Student: The target is a DUF7660 family protein from Prosthecobacter: MKTRDDVVLTLKSLLADLSRDRSSWENPSLERYLDAMAAWLDSARMRNTEKPSWELICEMLEAAKVYE

The starting antibody Fv is: VH: QVQLVQSGAEVKKPGASVKVSCKASGFTFTSKIIHWVRQAPGQRLEWMGWINTKTGYTIYDAKFQGRVTITRDTSASTAYMELSSLRSEDTAVYYCARSLEGSRAHAVWGQGTLVTVSS VL: DIVMTQSPDSLAVSLGERATINCKSSQSLLLFSDGKYGLAWYQQKPGQPPKLLIYWASTRASGVPDRFSGSGSGTDFTLTISSLQAEDVAVYYCKQSYADHTFGGGTKVEIK

This is the structural model for those sequences.
């Protein structure tokens, strides 16, 4: 089960990864990252996700790195 | 040379499962996303989902959610797609594909694996 | 869901003549950060996997002949083959990649 602290750790991990391994990011700019996040949530499979959760937030943040 | 080589054709009965493999060569496997796409006879191409090969994170199309499982074995540079509760409508050629970086387009395709589901 | 509609379903074109294939999406495919459209074109011949021709609506993939071009914006896109060759007989598919991936129904191109 994920907590608020897991979201903080995910963000810090993504920041470090962006600095260290930028070429592995499909969406390394803020603009591309935000576009990817919005599109990920806008997909048919996500439209009926009824309950927000710390796990969903972590998943969204991780997905936006590579979502295409 | 960058390539994806898939396992051979399979014949299955309704209700069974199939697992197709996709072995990568010529690129760093854990830095890429592998997609699975199928095509039933005379039908359009149908995207099934993808896997982040570094983390194992998967995204499935809504149509296949609950029946498809995509996995990978990083030590073998191989992705797998398993489709369960097979029906005759699942008869198709199944492809794995890798995106052209930054384009969201499928530039490298496996040769395809025919799966035939018949009673 | 994003619906991708291709037209025509099939067309016959004389060698050396122009072939035009249309693709329409049910919503904009614009990726704001890139100023690009998440739209690609694929060629598929019998018994073969698809081959990428065009991505970002108008960018030719490496090794694709100049006679292939893509255009369009928003929801309306076109693949043009300026001078049809015998080896261009195939089915052509558009695909959106804005939110997941959805292929069009295909357009079969034949020589008249």
């Amino acid at each position: 089960m994920k907590t608020r602290d897991d979201v903080v750790l995910t963000l810090k991990s993504l920041l470090a990864d962006l600095s260290r391994d930028r070429s592995s990011w499909e969406n390394p700019s803020l603009e591309r990252y935000l576009d990817a996040m919005a599109a990920w949530l806008d997909s048919a499979r996500m439209r009926n996700t009824e309950k927000p959760s710390w796990e969903l937030i972590c998943e969204m943040l991780e997905a936006a790195k590579v979502y295409e | 040379q960058v390539q994806l080589v898939q396992s051979g054709a399979e014949v299955k009965k309704p209700g069974a499962s199939v697992k197709v493999s996709c072995k990568a060569s010529g690129f760093t496997f854990t830095s890429k996303i592998i997609h699975w796409v199928r095509q039933a006879p005379g039908q359009r191409l149908e995207w099934m989902g993808w896997i982040n090969t570094k983390t194992g994170y998967t995204i499935y199309d809504a149509k296949f959610q609950g029946r498809v499982t995509i996995t990978r074995d990083t030590s073998a540079s191989t992705a797998y797609m398993e489709l369960s509760s097979l029906r005759s409508e699942d008869t198709a050629v199944y492809y794995c594909a890798r995106s052209l970086e930054g384009s969201r387009a499928h530039a490298v395709w496996g040769q395809g694996t025919l799966v035939t589901v018949s009673s | 869901d994003i619906v991708m509609t291709q037209s025509p379903d099939s067309l016959a074109v004389s060698l050396g003549e122009r072939a035009t294939i249309n693709c329409k999406s049910s919503q904009s495919l614009l990726l704001f950060s890139d100023g690009k459209y998440g739209l690609a074109w694929y060629q598929q011949k019998p018994g073969q996997p698809p081959k990428l021709l065009i991505y970002w609506a108008s960018t030719r993939a490496s090794g694709v002949p100049d006679r292939f071009s893509g255009s369009g914006s928003g929801t309306d896109f076109t693949l043009t083959i300026s001078s049809l060759q015998a080896e261009d007989v195939a089915v052509y598919y558009c695909k959106q990649s804005y939110a997941d991936h959805t292929f069009g129904g295909g357009t079969k191109v034949e020589i008249k």

Tutor: Every structure here is computed, as is every verdict on whether binding rises, falls or holds; none is measured.

Student: Numbering sequentially along each chain, the first step is HC I59L. That CDR-H2 isoleucine rests against target Y67. What happens?

Tutor: It is a poorer predicted binder than the starting design, our reference. Leucine still meets Y67, so the contacts don't explain the drop.

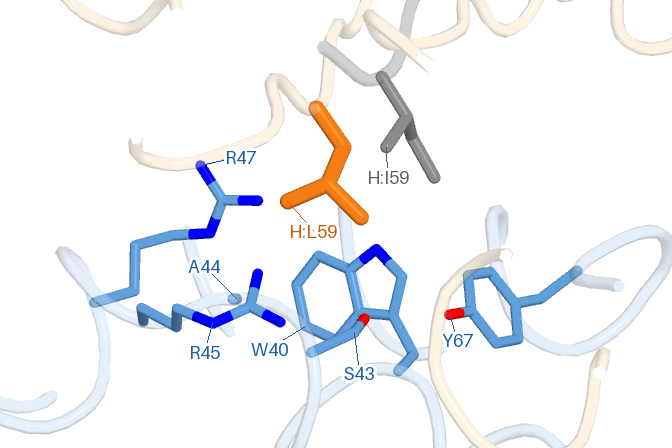
HC I59L near target W40, R45 and Y67, with the old side chain gray, the new one orange and target residues blue. Throughout, dashed lines are the polar contacts of just the one model drawn; only those that persist from model to model count as bonds in the text.

Student: What about HC E101Y, in CDR-H3? The glutamate has no lasting contact with the target.

Tutor: That gives a much poorer predicted binder, with no reliable placement on the target. The glutamate may matter for loop shape or charge.

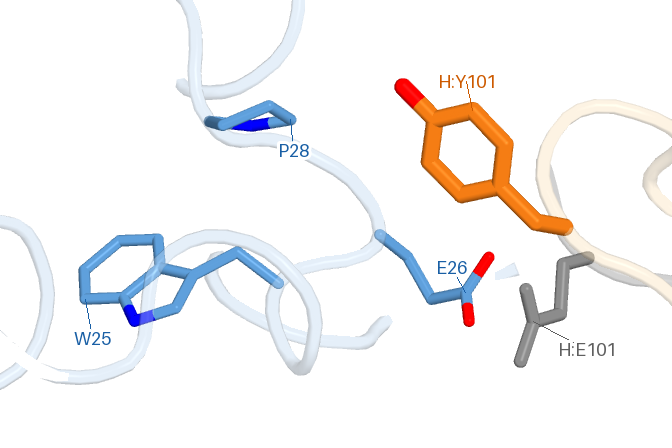
HC E101Y laid onto the reference pose, near target W25, E26 and P28.

Student: In LC S33Q+D100Y, the CDR-L1 serine touches target E31 and hydrogen-bonds to D35, while the CDR-L3 aspartate lies against target Y67 and hydrogen-bonds to it. The result?

Tutor: A far poorer predicted binder, whose pose is uncertain. Larger side chains could disrupt either set of bonds.

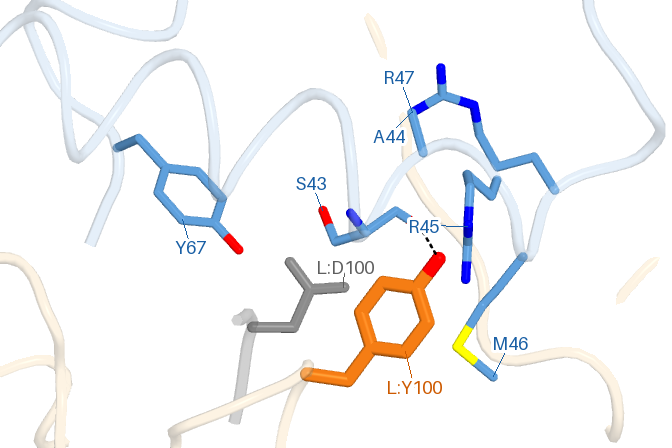
LC D100Y near target S43, R45 and Y67.

Student: And HC S99R+R104T? Both CDR-H3 residues hydrogen-bond to target E68, HC R104 through backbone.

Tutor: Again the predicted binder is much poorer, and the model cannot place it confidently. Arginine might complement E68 in charge yet be too long for the serine's spot, though neither mutation is isolated.

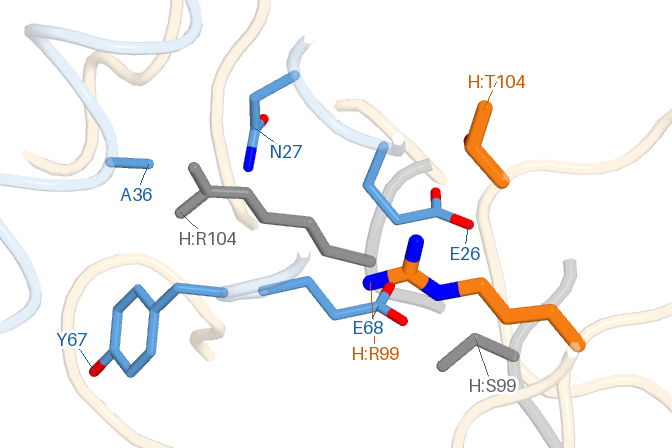
HC S99R+R104T laid onto the reference pose, near target N27, Y67 and E68.

Student: HC I59P + LC D100S changes two residues that contact target Y67. How does it fare?

Tutor: It is a far poorer predicted binder, without a dependable pose. Proline may distort the backbone, and serine may not reproduce the aspartate's bonding.

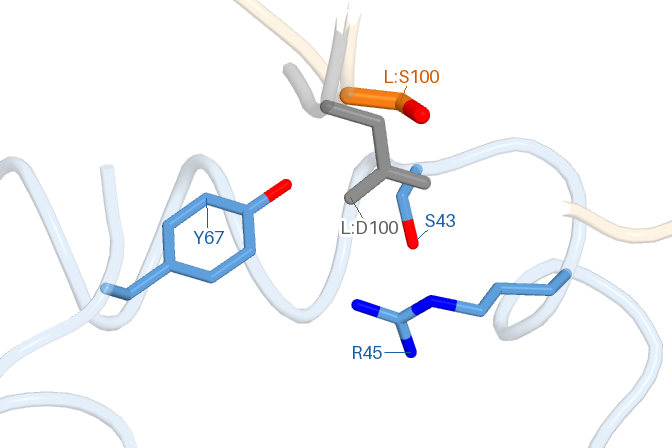
LC D100S laid onto the reference pose, near target S43, R45 and Y67.

Student: What does LC S33H do, replacing the serine beside target E31 and D35?

Tutor: It makes a poorer predicted binder. Histidine keeps the E31 contact but loses the bonds to D35, which suggests a small hydroxyl fits better. The pose also shifts: CDR-H2 gives up contacts with target D21, A63 and V66 and gains W40 and E62.

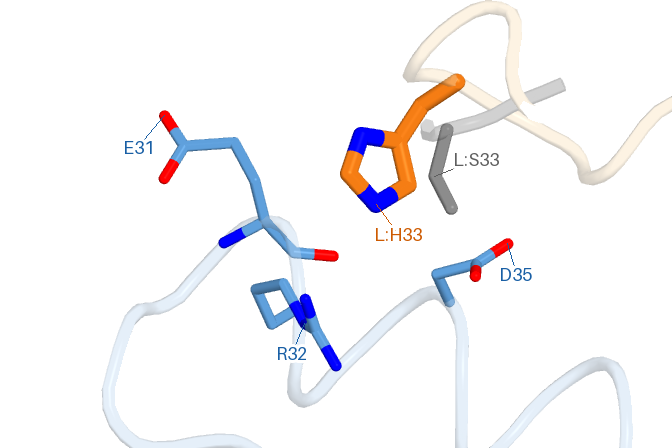
LC S33H near target E31, R32 and D35, with the old binder laid onto the new pose.

Student: Next is HC R104S + LC S33N, changing the arginine against target E68 and the serine bonded to target D35.

Tutor: The pair is a much poorer predicted binder, with no trustworthy pose. Weakening both anchors is plausible, but their shares can't be separated.

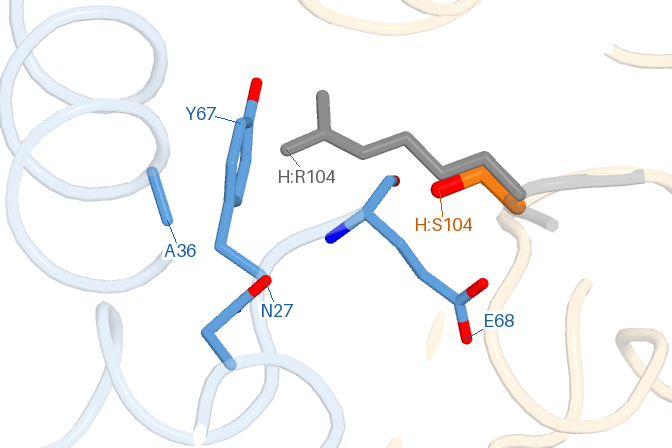
HC R104S laid onto the reference pose, near target N27, Y67 and E68.

Student: HC W50, in CDR-H2, lies against target V66 and Y67. What comes of HC W50V?

Tutor: A poorer predicted binder, and its placement is uncertain. Valine is probably too small to cover the surface that the broad indole ring does.

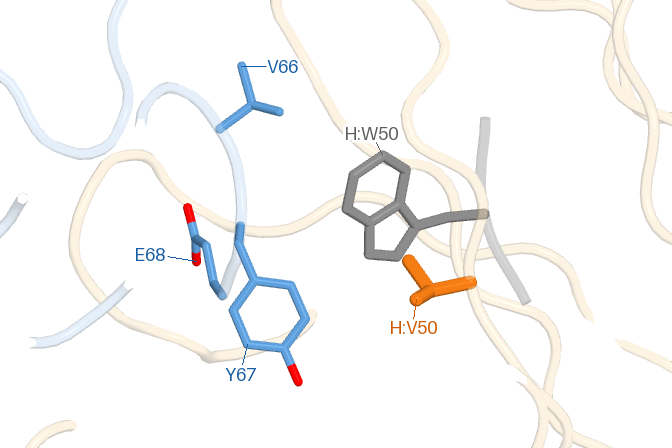
HC W50V near target V66, Y67 and E68.

Student: And LC Y98R, where the CDR-L3 tyrosine sits on target A39?

Tutor: It is a comparable predicted binder, so the reference stays. Arginine only grazes A39, while HC R104 gains a salt bridge to target D35, perhaps compensating.

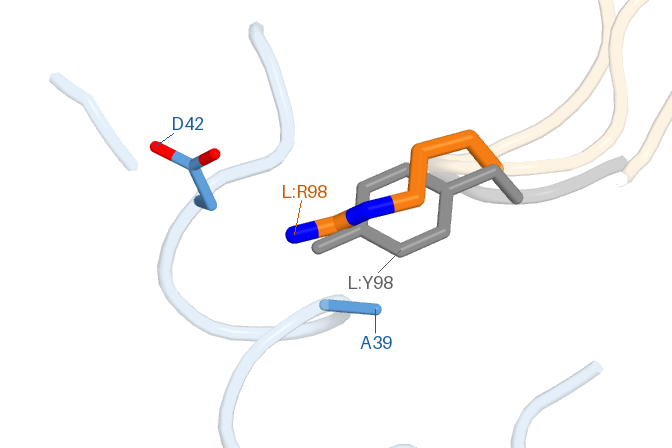
LC Y98R near target A39 and D42.

Student: How does HC I59W do, at the isoleucine against target Y67?

Tutor: Tryptophan makes a poorer predicted binder, lacking a clear pose. Since leucine also falls short, this spot may prefer isoleucine's particular branched shape.

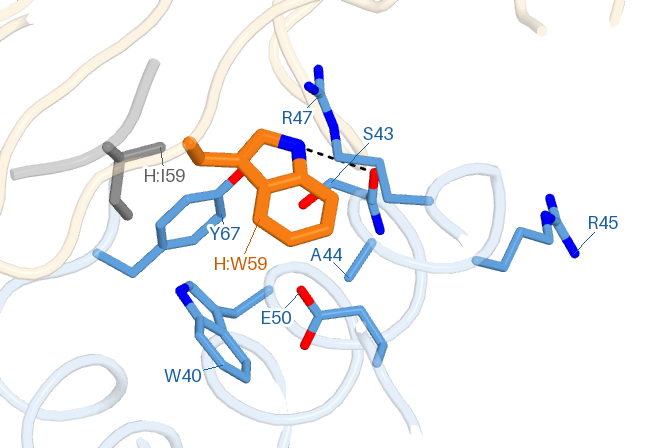
HC I59W near target W40, R45 and Y67.

Student: What about LC Y98L, replacing the tyrosine on target A39?

Tutor: This is a poorer predicted binder. Leucine hardly reaches A39, and the pose shifts as with LC S33H, costing HC K54 its salt bridge to target D21. Arginine also loosens the A39 contact, so the shift is the likelier cause.

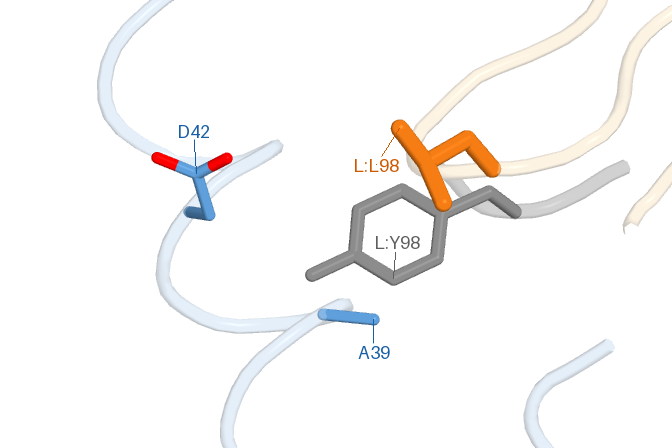
LC Y98L near target A39 and D42.

Student: Then HC G102W + LC S33Y. The CDR-H3 glycine just brushes target E26 and R32, and the serine bonds to target D35.

Tutor: Together they yield a far poorer predicted binder that cannot be placed reliably. Either ring could crowd a spot suited to a small residue.

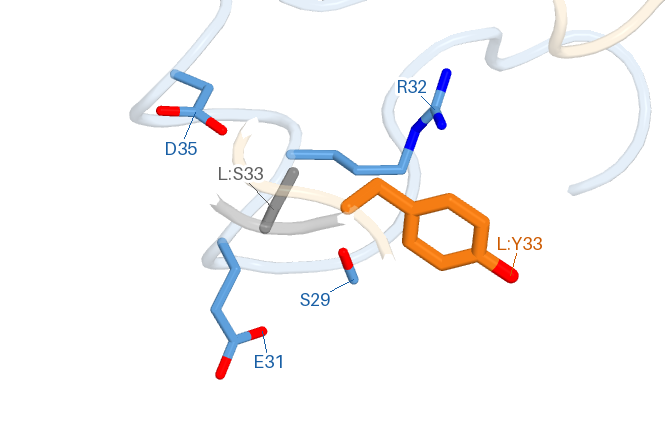
LC S33Y laid onto the reference pose, near target E31, R32 and D35.

Student: And HC I33N? This CDR-H1 isoleucine presses against target V66 and E68.

Tutor: That is a much better predicted binder, and it becomes the reference. Asparagine hydrogen-bonds to the V66 backbone and to E68. HC H35 now bonds to E68 too, and HC N52 meets V66, although LC Y98 loosens from target A39. The amide probably satisfies polar groups that isoleucine could only cover.

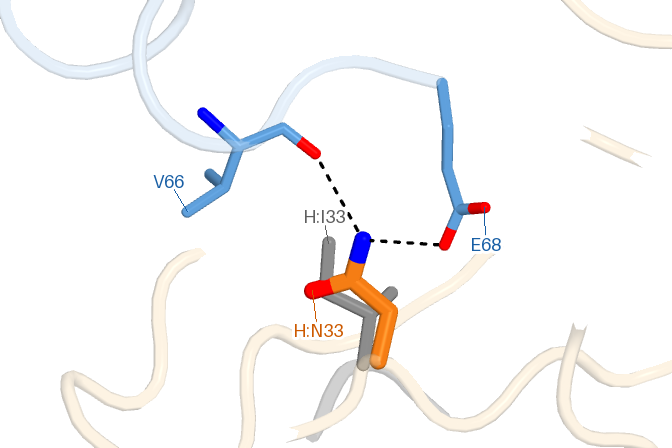
HC I33N near target V66 and E68.

Student: On that reference, consider HC Y57N + LC A99I. The CDR-H2 tyrosine hydrogen-bonds to target W40 and E59 and lies against E59 and A63; the CDR-L3 alanine touches target S43.

Tutor: It comes out a poorer predicted binder. Isoleucine reaches target A39 and D42, and LC D100 gains a bond to S43, but asparagine holds no steady contact. The bridge to target D21 and the HC N52 contact with V66 also go. Losing the tyrosine's reach may outweigh the gains.

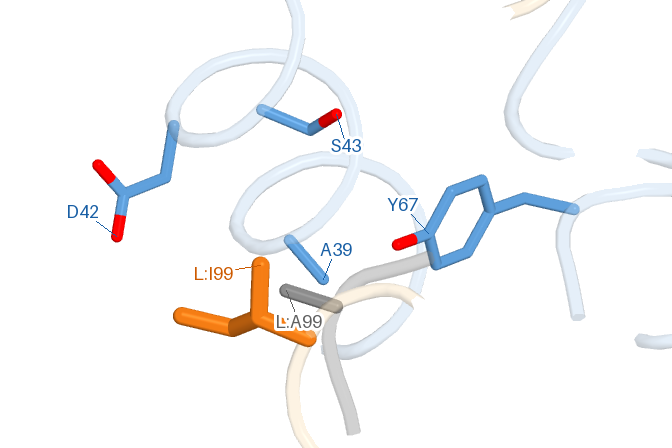
LC A99I near target A39, D42, S43 and Y67.

Student: What of HC Y57N + LC Y98F? That changes the same HC tyrosine, plus an LC tyrosine now only skimming target A39, D42 and Y67.

Tutor: The predicted binder is far poorer. Asparagine again finds no stable partner, and phenylalanine merely brushes A39. HC Y57N is the shared suspect, though it never appears alone.

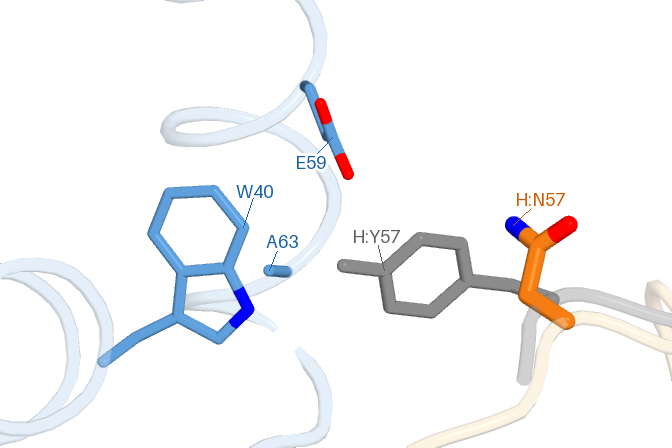
HC Y57N near target W40, E59 and A63.

Student: LC S97, in CDR-L3, makes no persistent target contact. What does LC S97I do?

Tutor: It gives a poorer predicted binder. Isoleucine has no steady contact either, but target R45 loses its salt bridge with LC D100 and its contact with HC I59. The added bulk may displace neighbouring residues.

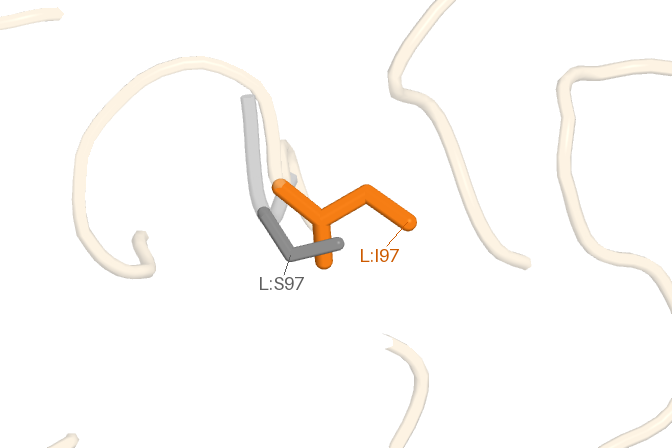
LC S97I, with no target residue close enough to draw.

Student: And HC N52L + LC L31N? The CDR-H2 asparagine rests on target V66, and the CDR-L1 leucine grazes target D35.

Tutor: A much poorer predicted binder results. Both positions keep those contacts, and LC S33 settles against D35, but HC Y57 lets go of target E59 and HC G102 loses its backbone bond to target R32. Either mutation might be disturbing how the loops sit.

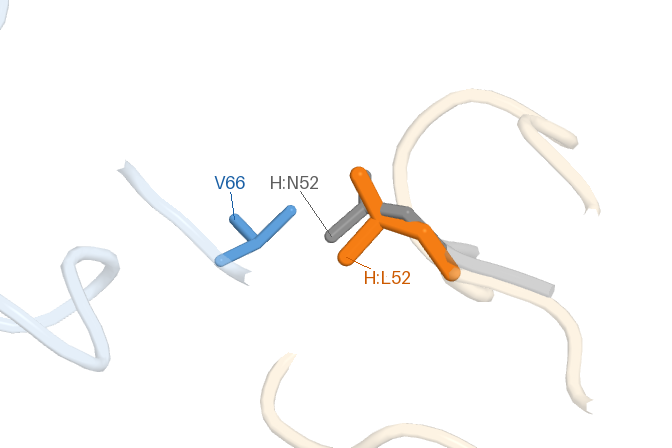
HC N52L near target V66.

Student: What about HC T55I + LC A99V? The CDR-H2 threonine has no regular target contact, and the alanine touches target S43.

Tutor: This is a better predicted binder and becomes the reference. Isoleucine reaches target V66, valine adds A39 while keeping S43, and HC framework residue A62 meets target A44. Modestly larger nonpolar groups probably fill gaps at the edges, but neither mutation can be credited alone.

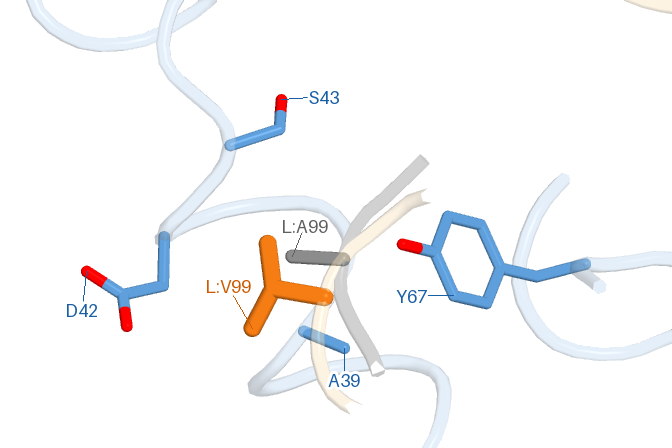
LC A99V near target A39, D42, S43 and Y67.

Student: Which design is best overall?

Tutor: The one carrying HC I33N+T55I and LC A99V, a far better predicted binder than the start, with a confidently modelled interface: VH: QVQLVQSGAEVKKPGASVKVSCKASGFTFTSKNIHWVRQAPGQRLEWMGWINTKIGYTIYDAKFQGRVTITRDTSASTAYMELSSLRSEDTAVYYCARSLEGSRAHAVWGQGTLVTVSS VL: DIVMTQSPDSLAVSLGERATINCKSSQSLLLFSDGKYGLAWYQQKPGQPPKLLIYWASTRASGVPDRFSGSGSGTDFTLTISSLQAEDVAVYYCKQSYVDHTFGGGTKVEIK

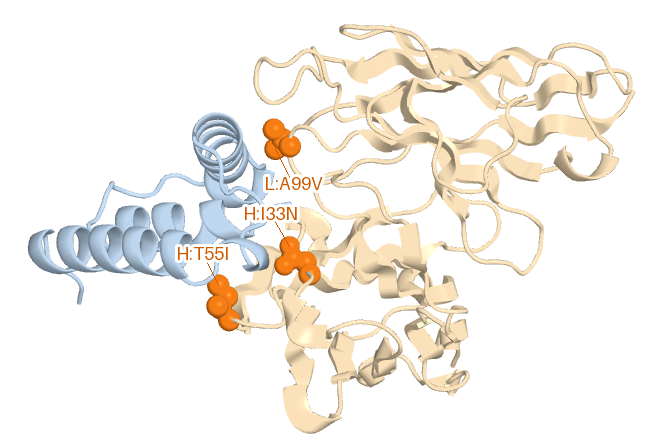
The whole final complex, with the target pale blue, the binder pale orange and side chains that differ from the start as orange spheres.

Student: So what does this target want from a binder?

Tutor: The predictions favor a close grip on target V66, Y67 and E68. E68 takes hydrogen bonds from HC N33, H35 and S99 and, at its backbone, LC H101; the polar amide at HC 33 is the clearest single gain. V66 and Y67 suit nonpolar cover from HC W50, I55 and I59, with LC D100 bonding to Y67.

Around that core, they favor the long aromatic HC Y57 reaching target W40, E59 and A63, a compact nonpolar LC V99 on target A39 and S43, and salt bridges from HC K54 to target D21 and HC R104 to target D35.

They disfavor shrinking HC W50, replacing HC I59, putting leucine at LC 98, and enlarging LC S33 or S97. Changes at HC Y57 and G102 look risky too, though that evidence comes only from pairs. And as HC E101 and LC S97 show, a residue without a steady target contact is not necessarily free to change.